User: The target is aminoglycoside N(6')-acetyltransferase type 1: MTGLLVRAATNEDVEGWLRLRLALWPHGEEAEFLDDIRRLLDDGRAFVAEEDERLVGFAEFSLRPYAEGCESSPVPYLEGWYVRPDARRRGYGRALVSAFESWAREHGFREVASDVLLENTESQQAHEALGFQEVERLVVYRKELTRE

The starting design is a 75-residue minibinder: SFLLKRQLKQLLASLKIKRRRFQILSNYLAEAAKRGDDSPEVREARADLKRTLEDMGKIIAAMEELLEEMEKENQ

The two are predicted to dock like this:
Amino acid sequence: MTGLLVRAATNEDVEGWLRLRLALWPHGEEAEFLDDIRRLLDDGRAFVAEEDERLVGFAEFSLRPYAEGCESSPVPYLEGWYVRPDARRRGYGRALVSAFESWAREHGFREVASDVLLENTESQQAHEALGFQEVERLVVYRKELTRE
Amino acid sequence: SFLLKRQLKQLLASLKIKRRRFQILSNYLAEAAKRGDDSPEVREARADLKRTLEDMGKIIAAMEELLEEMEKENQ
């Protein structure tokens, strides 16, 4: 299933993780990112993908008291999930999510959640022609975890 | 913190969606009440309204927790 190296993040990963975070969220500020990264490390809330001793992806998560569509609280929430373009289609993205889900199962959670921005370019022009302004859209996800 | 600000923004968006759903359900139920309609569809709409209100309460509570955490970061 995988020969890929995915593991919990450590203090040695801070710089590589920061670079990946900036690629995911290019408008973010480094100082804020470093604060998040330190807090996430303290709580054990991140996994990294490594290839040839270099970080190629990450997944970070939080415990949210509310997530749309979820029945439980708190719920593990996949906050950031990114693989470098030159490492995509090698299974790293799936392996990172699998590590997150395994963590959630091991800690007794029954569901996890995440989001993605919905983009519909065809509808954008039609709405603007009618005077609508899009403010924000989110697509949120839930996955029930089966016991094993 | 970037994650706390991101979470707050998403909670606000969720609250706006719930508020709109509440308005739609409330208007529908008001019209159903005028005609004495108690069909299965109306009963389901009442249950949906209750869940919508409960979700709004949860969102507000989550926002309060988040704002407290953000205040600690800035103190």
């Amino acid at each position: 299933m995988t020969g890929l190296l995915v593991r919990a993040a450590t203090n040695e990963d801070v710089e590589g993780w920061l670079r990946l975070r900036l690629a995911l969220w290019p408008h973010g500020e480094e100082a804020e990112f470093l604060d998040d990264i330190r807090r996430l490390l303290d709580d054990g809330r991140a996994f990294v993908a490594e290839e040839d001793e270099r970080l190629v992806g990450f997944a970070e998560f939080s415990l949210r008291p509310y997530a749309e569509g979820c029945e439980s609280s708190p719920v593990p929430y996949l906050e950031g999930w990114y693989v470098r373009p030159d490492a995509r289609r090698r299974g790293y993205g799936r392996a990172l999510v699998s590590a997150f889900e395994s963590w959630a199962r091991e800690h007794g959670f029954r569901e996890v959640a995440s989001d993605v921005l919905l983009e519909n370019t065809e509808s954008q022009q039609a709405h603007e022609a009618l005077g609508f302004q899009e403010v924000e859209r989110l697509v949120v996800y839930r996955k029930e975890l089966t016991r094993e | 913190s970037f994650l706390l600000k991101r979470q707050l923004k998403q909670l606000l968006a969720s609250l706006k969606i719930k508020r709109r759903r509440f308005q739609i359900l409330s208007n529908y139920l008001a019209e159903a009440a005028k005609r004495g309609d108690d069909s299965p569809e109306v009963r389901e709409a009442r249950a949906d309204l209750k869940r919508t209100l409960e979700d709004m309460g949860k969102i507000i509570a989550a926002m309060e927790e988040l704002l407290e955490e953000m205040e600690k970061e800035n103190q």

Where does it sit?

Reply: Its first helix runs from the target's W25, F33 and D36, past strand residues E79, D115 and R64, to the loop carrying P65, Y66 and E68. Its second helix also meets that loop. All structures and outcomes here are computational predictions, judged at the interface rather than measured.

User: Each step alters the template, the best binder so far. What about Q7V + D55F + E65D + E73P? Q7 rests against the target's R64, D55 grazes its Y66, E65 meets its P65, and E73 pairs with its R39.

Reply: Predicted binding is weaker, with no reliable placement on the target. Proline may disrupt the second helix, but no substitution is isolated.

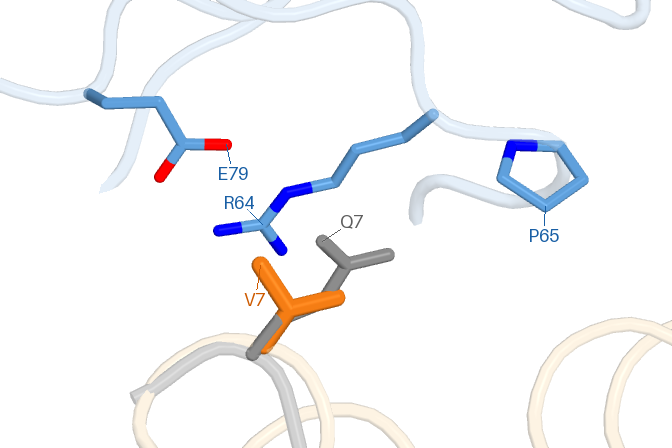
Q7V near target R64, P65 and E79, with the old side chain gray, the new one orange and target residues blue. Throughout, dashed lines are the polar contacts of just the one model drawn; the text goes by what most predictions agree on, which may be fewer bonds.

User: And K9A + L11K? In the first helix, K9 touches the target's E136 and L11 its Y66.

Reply: The pair underperforms in silico, and its position is uncertain. A charged lysine may suit the aromatic ring less than leucine does.

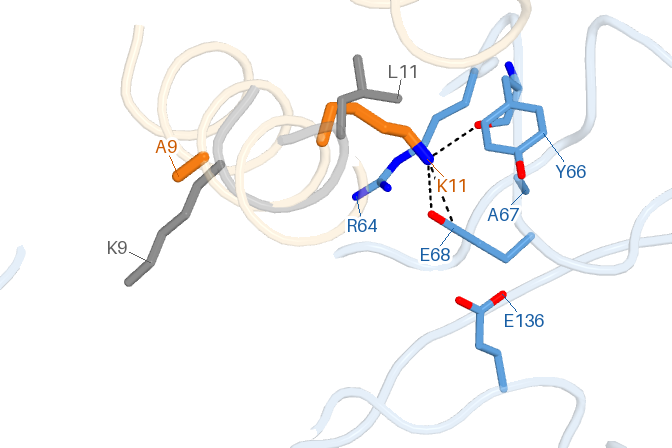
L11K and K9A with target R64, Y66, E68 and E136.

User: Next is K5E + K18A + D55E + K58E. K5 and K18 form salt bridges with the target's E32 and E68, while D55 and K58 border its Y66.

Reply: Computed binding goes down. Both bridges vanish, E5 and E55 face those same acids, and E58 only grazes the ring. F2 also loses its backbone hydrogen bond to target D36. Repulsion probably outweighs new hydrogen bonds from E55 to target Y66 and S14 to target E68.

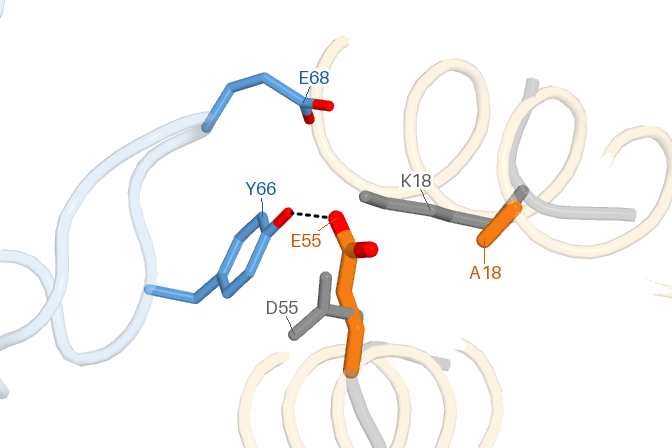
D55E and K18A beside target Y66 and E68.

User: What does E54H do, at a second-helix position without lasting target contact?

Reply: Predicted binding is about the same. Histidine stays clear too, and the template is unchanged.

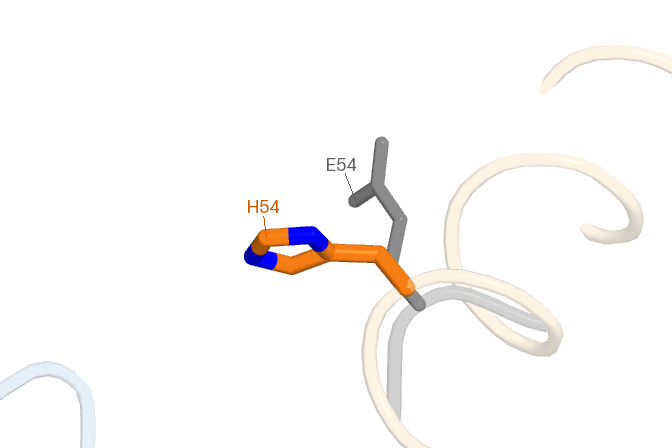
E54H, with no target residue close enough to draw.

User: How about Q7E + D55N, against the target's R64 and at the edge of its Y66?

Reply: This is superior by the score and becomes the template. Both contacts persist, and S14 hydrogen-bonds to target E68. Plausibly, E7 complements the arginine while N55 removes a negative charge near an acidic loop.

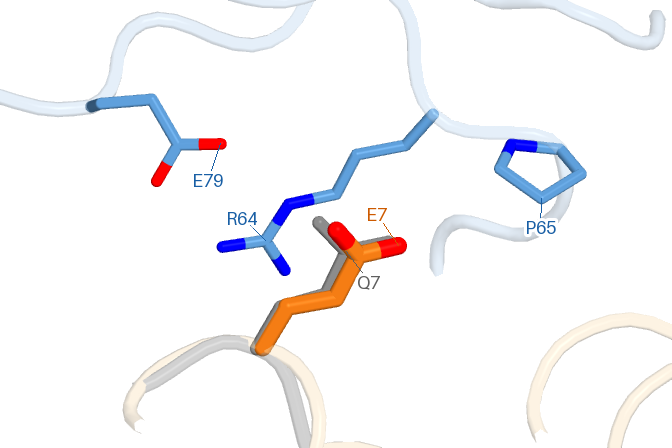
Q7E near target R64, P65 and E79.

User: Then R51K + K58R in the second helix? R51 has no stable partner, and K58 lies against the target's Y66.

Reply: Predicted binding is stronger, so both carry forward. K51 forms a salt bridge with target E71. R58 keeps the ring contact and hydrogen-bonds to the backbone of target C70, perhaps through its longer reach. Either could explain the gain.

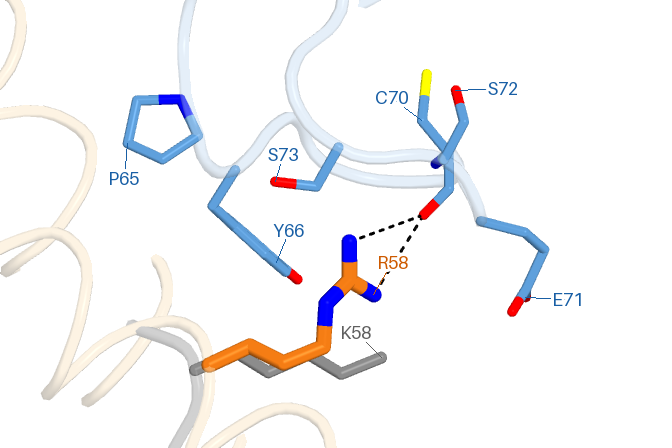
K58R by the target loop, including Y66, C70 and E71.

User: What about K9A alone? In this template, K9 has no lasting target contact.

Reply: Computed binding holds level, and the template keeps lysine. Alanine touches nothing on the target either. This points to L11K as the earlier problem, though the template differed.

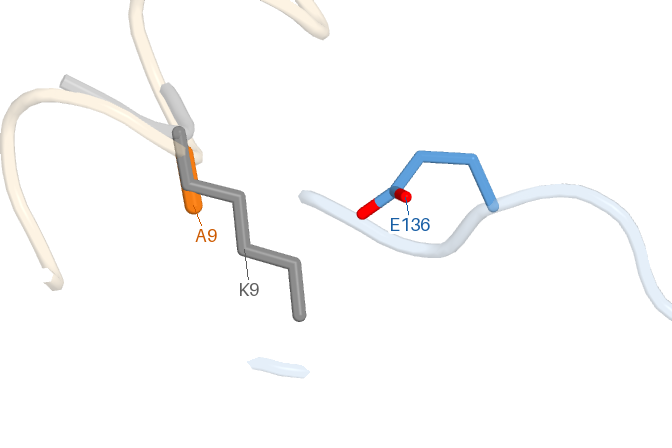
K9A near target E136.

User: And F2L? F2 nestles against the target's W25 and F33.

Reply: It is inferior by the score. Leucine still meets both rings and makes backbone hydrogen bonds to target E32 and D36, while S1 also bonds to that E32. However, L3 loses its hold on target D36. The smaller side chain may shift how the helix tip sits.

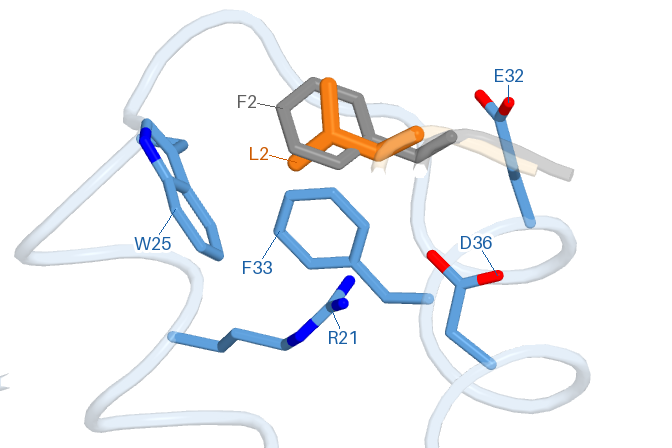
F2L among target W25, E32, F33 and D36.

User: What happens with E65I? The binder's E65 now only brushes the target's P65.

Reply: It outperforms the template in silico and replaces it. Isoleucine sits properly against the proline, whose nonpolar ring likely prefers hydrocarbon to a carboxylate.

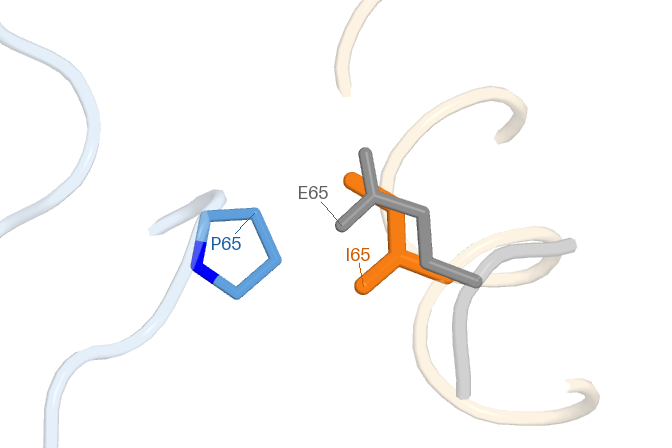
E65I beside target P65.

User: Consider I17T + K34E + L49F + L66V, spread over both helices. None of the old residues steadily touches the target.

Reply: Computed binding goes up, and all four join the template. The new residues make no steady contact either, so contacts leave this gain unexplained.

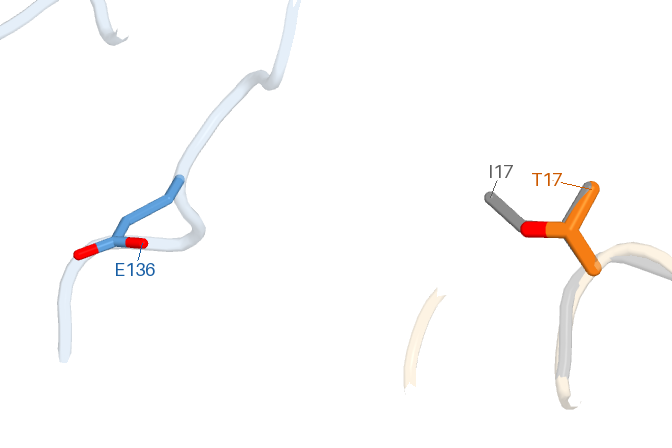
I17T near target E136.

User: How does F2W + L3M + Q10R + K51R fare? F2 touches the target's W25, E32, F33 and D36, and L3 its D36, L40 and E79. Q10 hydrogen-bonds to its R64 and D115, and K51 pairs with its E71.

Reply: Predicted binding is weaker. M3 preserves leucine's contacts, but W2 drops the backbone bond to target D36. R10 retains only a contact with target L138, and R51 loses the salt bridge. The missing polar bonds are a likely cause.

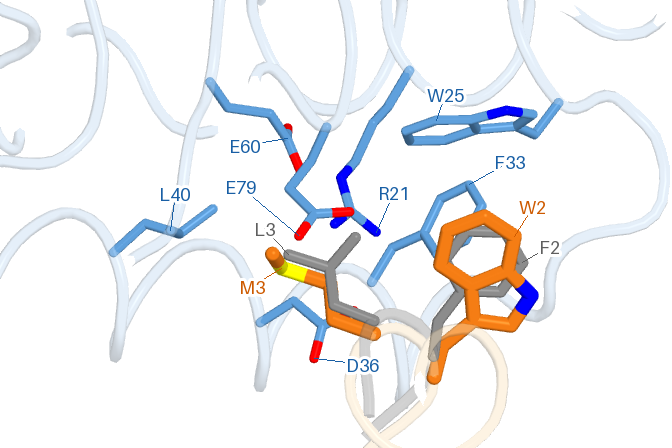
L3M and F2W with target W25, F33, D36, L40 and E79.

User: And F22Y, in the first helix, where F22 lacks a stable target contact?

Reply: Computed binding goes down sharply, and the binder cannot be placed reliably. Interface contacts do not explain this, though the added hydroxyl might disturb the binder's own fold.

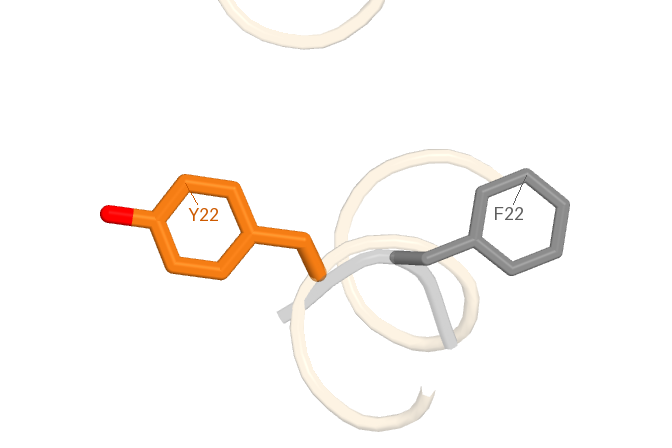
F22Y laid onto the earlier design's pose, with no target residue close enough to draw.

User: What about K50A? K50 is in the second helix, with no regular target partner.

Reply: It performs about equally in silico and is not kept. Alanine gains no contact, so this side chain seems dispensable.

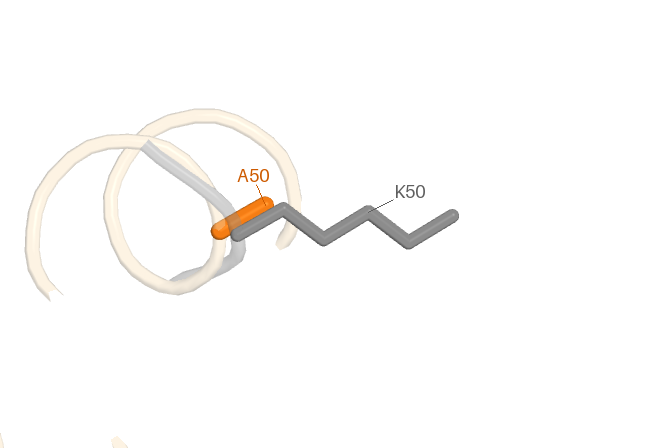
K50A, with no target residue within drawing range.

User: Now E7D + Q10E + R58V + E73R. E7 touches the target's R64, Q10 its R64, D115 and L138, R58 its Y66 and C70, and E73 its R39.

Reply: This is far inferior by the score, with no trustworthy binding position. In the template's arrangement, E10 would face the target's acidic D115 and R73 its basic R39. Repulsion is plausible, as is lost reach at 7 and 58.

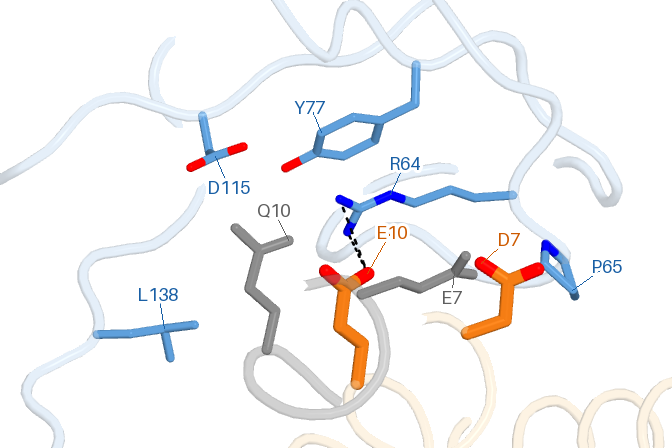
Q10E and E7D near target R64, Y77, D115 and L138.

User: And E7S + S14A + A62S + I65V? E7 meets the target's R64, S14 hydrogen-bonds to its E68, and A62 and I65 cover its P65.

Reply: Predicted binding is much weaker, and the placement is unresolved. Removing the hydroxyl at 14, shortening 7 and 65, and making 62 polar could each contribute.

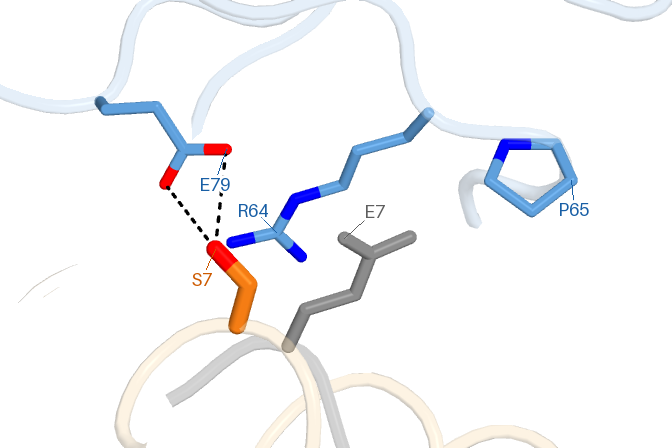
E7S near target R64, P65 and E79.

User: What of E41Q + K72R, both second-helix positions without steady target contact?

Reply: Computed binding scarcely moves. Neither new residue engages the target, and the template stands.

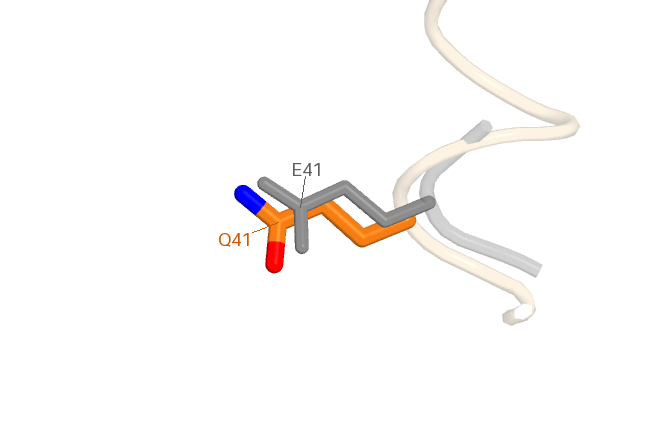
E41Q, with no target residue near enough to show.

User: How does E54H do on this template, where E54 still has no target partner?

Reply: It is again comparable by the score and is left out. Histidine finds no partner either.

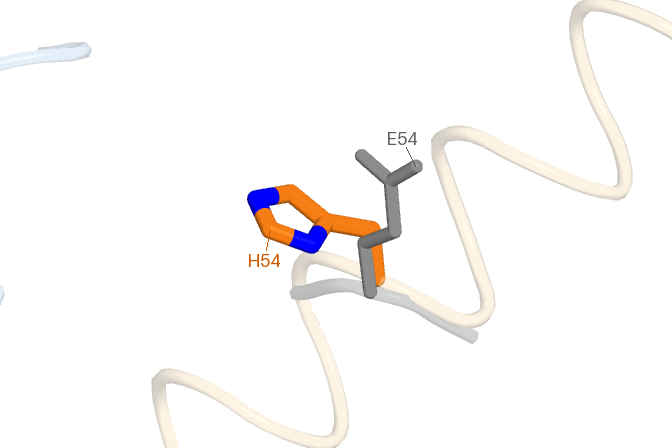
E54H, without any target residue in drawing range.

User: And N27R + G57E, one in each helix, neither in lasting contact with the target?

Reply: Predicted binding is essentially unchanged. The new charges form no stable target contacts and are not adopted.

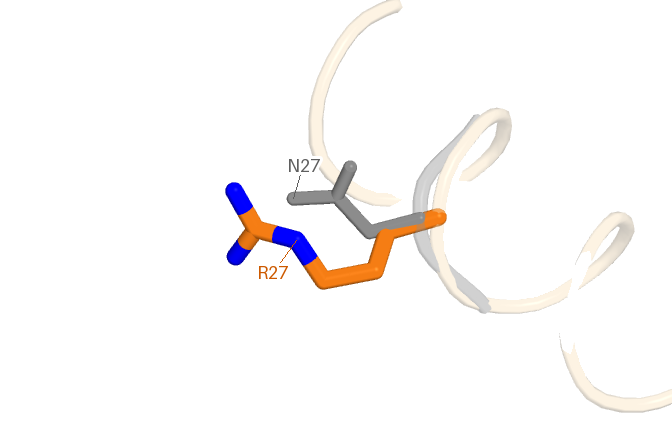
N27R, with no target residue close enough to show.

User: Which design is best overall, and what does this target want?

Reply: The best carries Q7E + I17T + K34E + L49F + R51K + D55N + K58R + E65I + L66V. Its predicted binding is far stronger than the start's, with a confidently modelled interface.

Its sequence is: SFLLKRELKQLLASLKTKRRRFQILSNYLAEAAERGDDSPEVREARADFKKTLENMGRIIAAMEIVLEEMEKENQ

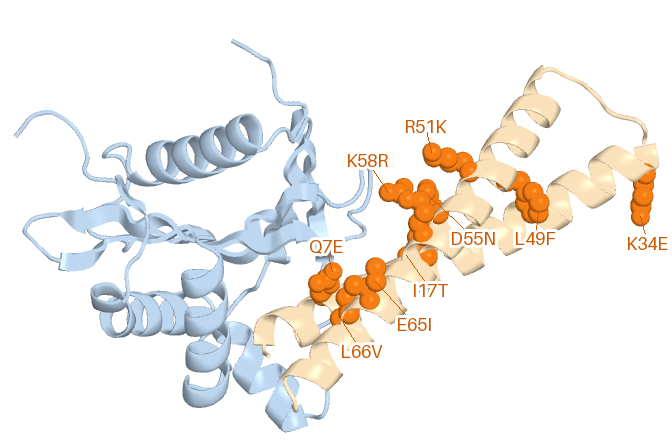
The final complex, with the target pale blue, the binder pale orange and side chains that differ from the start as orange spheres.

The predictions favor phenylalanine at binder position 2 against the target's W25 and F33, with the helix tip hydrogen-bonded to its D36. They favor nonpolar side chains at 3 by the target's L40, at 11 and 59 on its Y66, and at 62 and 65 on its P65, where isoleucine at 65 has the clearest support.

Around these, the favored design matches charges: K5, K18 and K51 meet the target's E32, E68 and E71, R6 meets its E79 and D115, and E7 and E73 meet its R64 and R39. Q10 hydrogen-bonds to the target's R64 and D115, S14 to its E68, and R58 to its C70 backbone. Much of this evidence comes from grouped substitutions or unchanged contacts.

The predictions argue against leucine at 2, tyrosine at 22 and, less directly, lysine at 11, charged replacements for Q10, proline in a helix, and acids facing the target's acidic patches.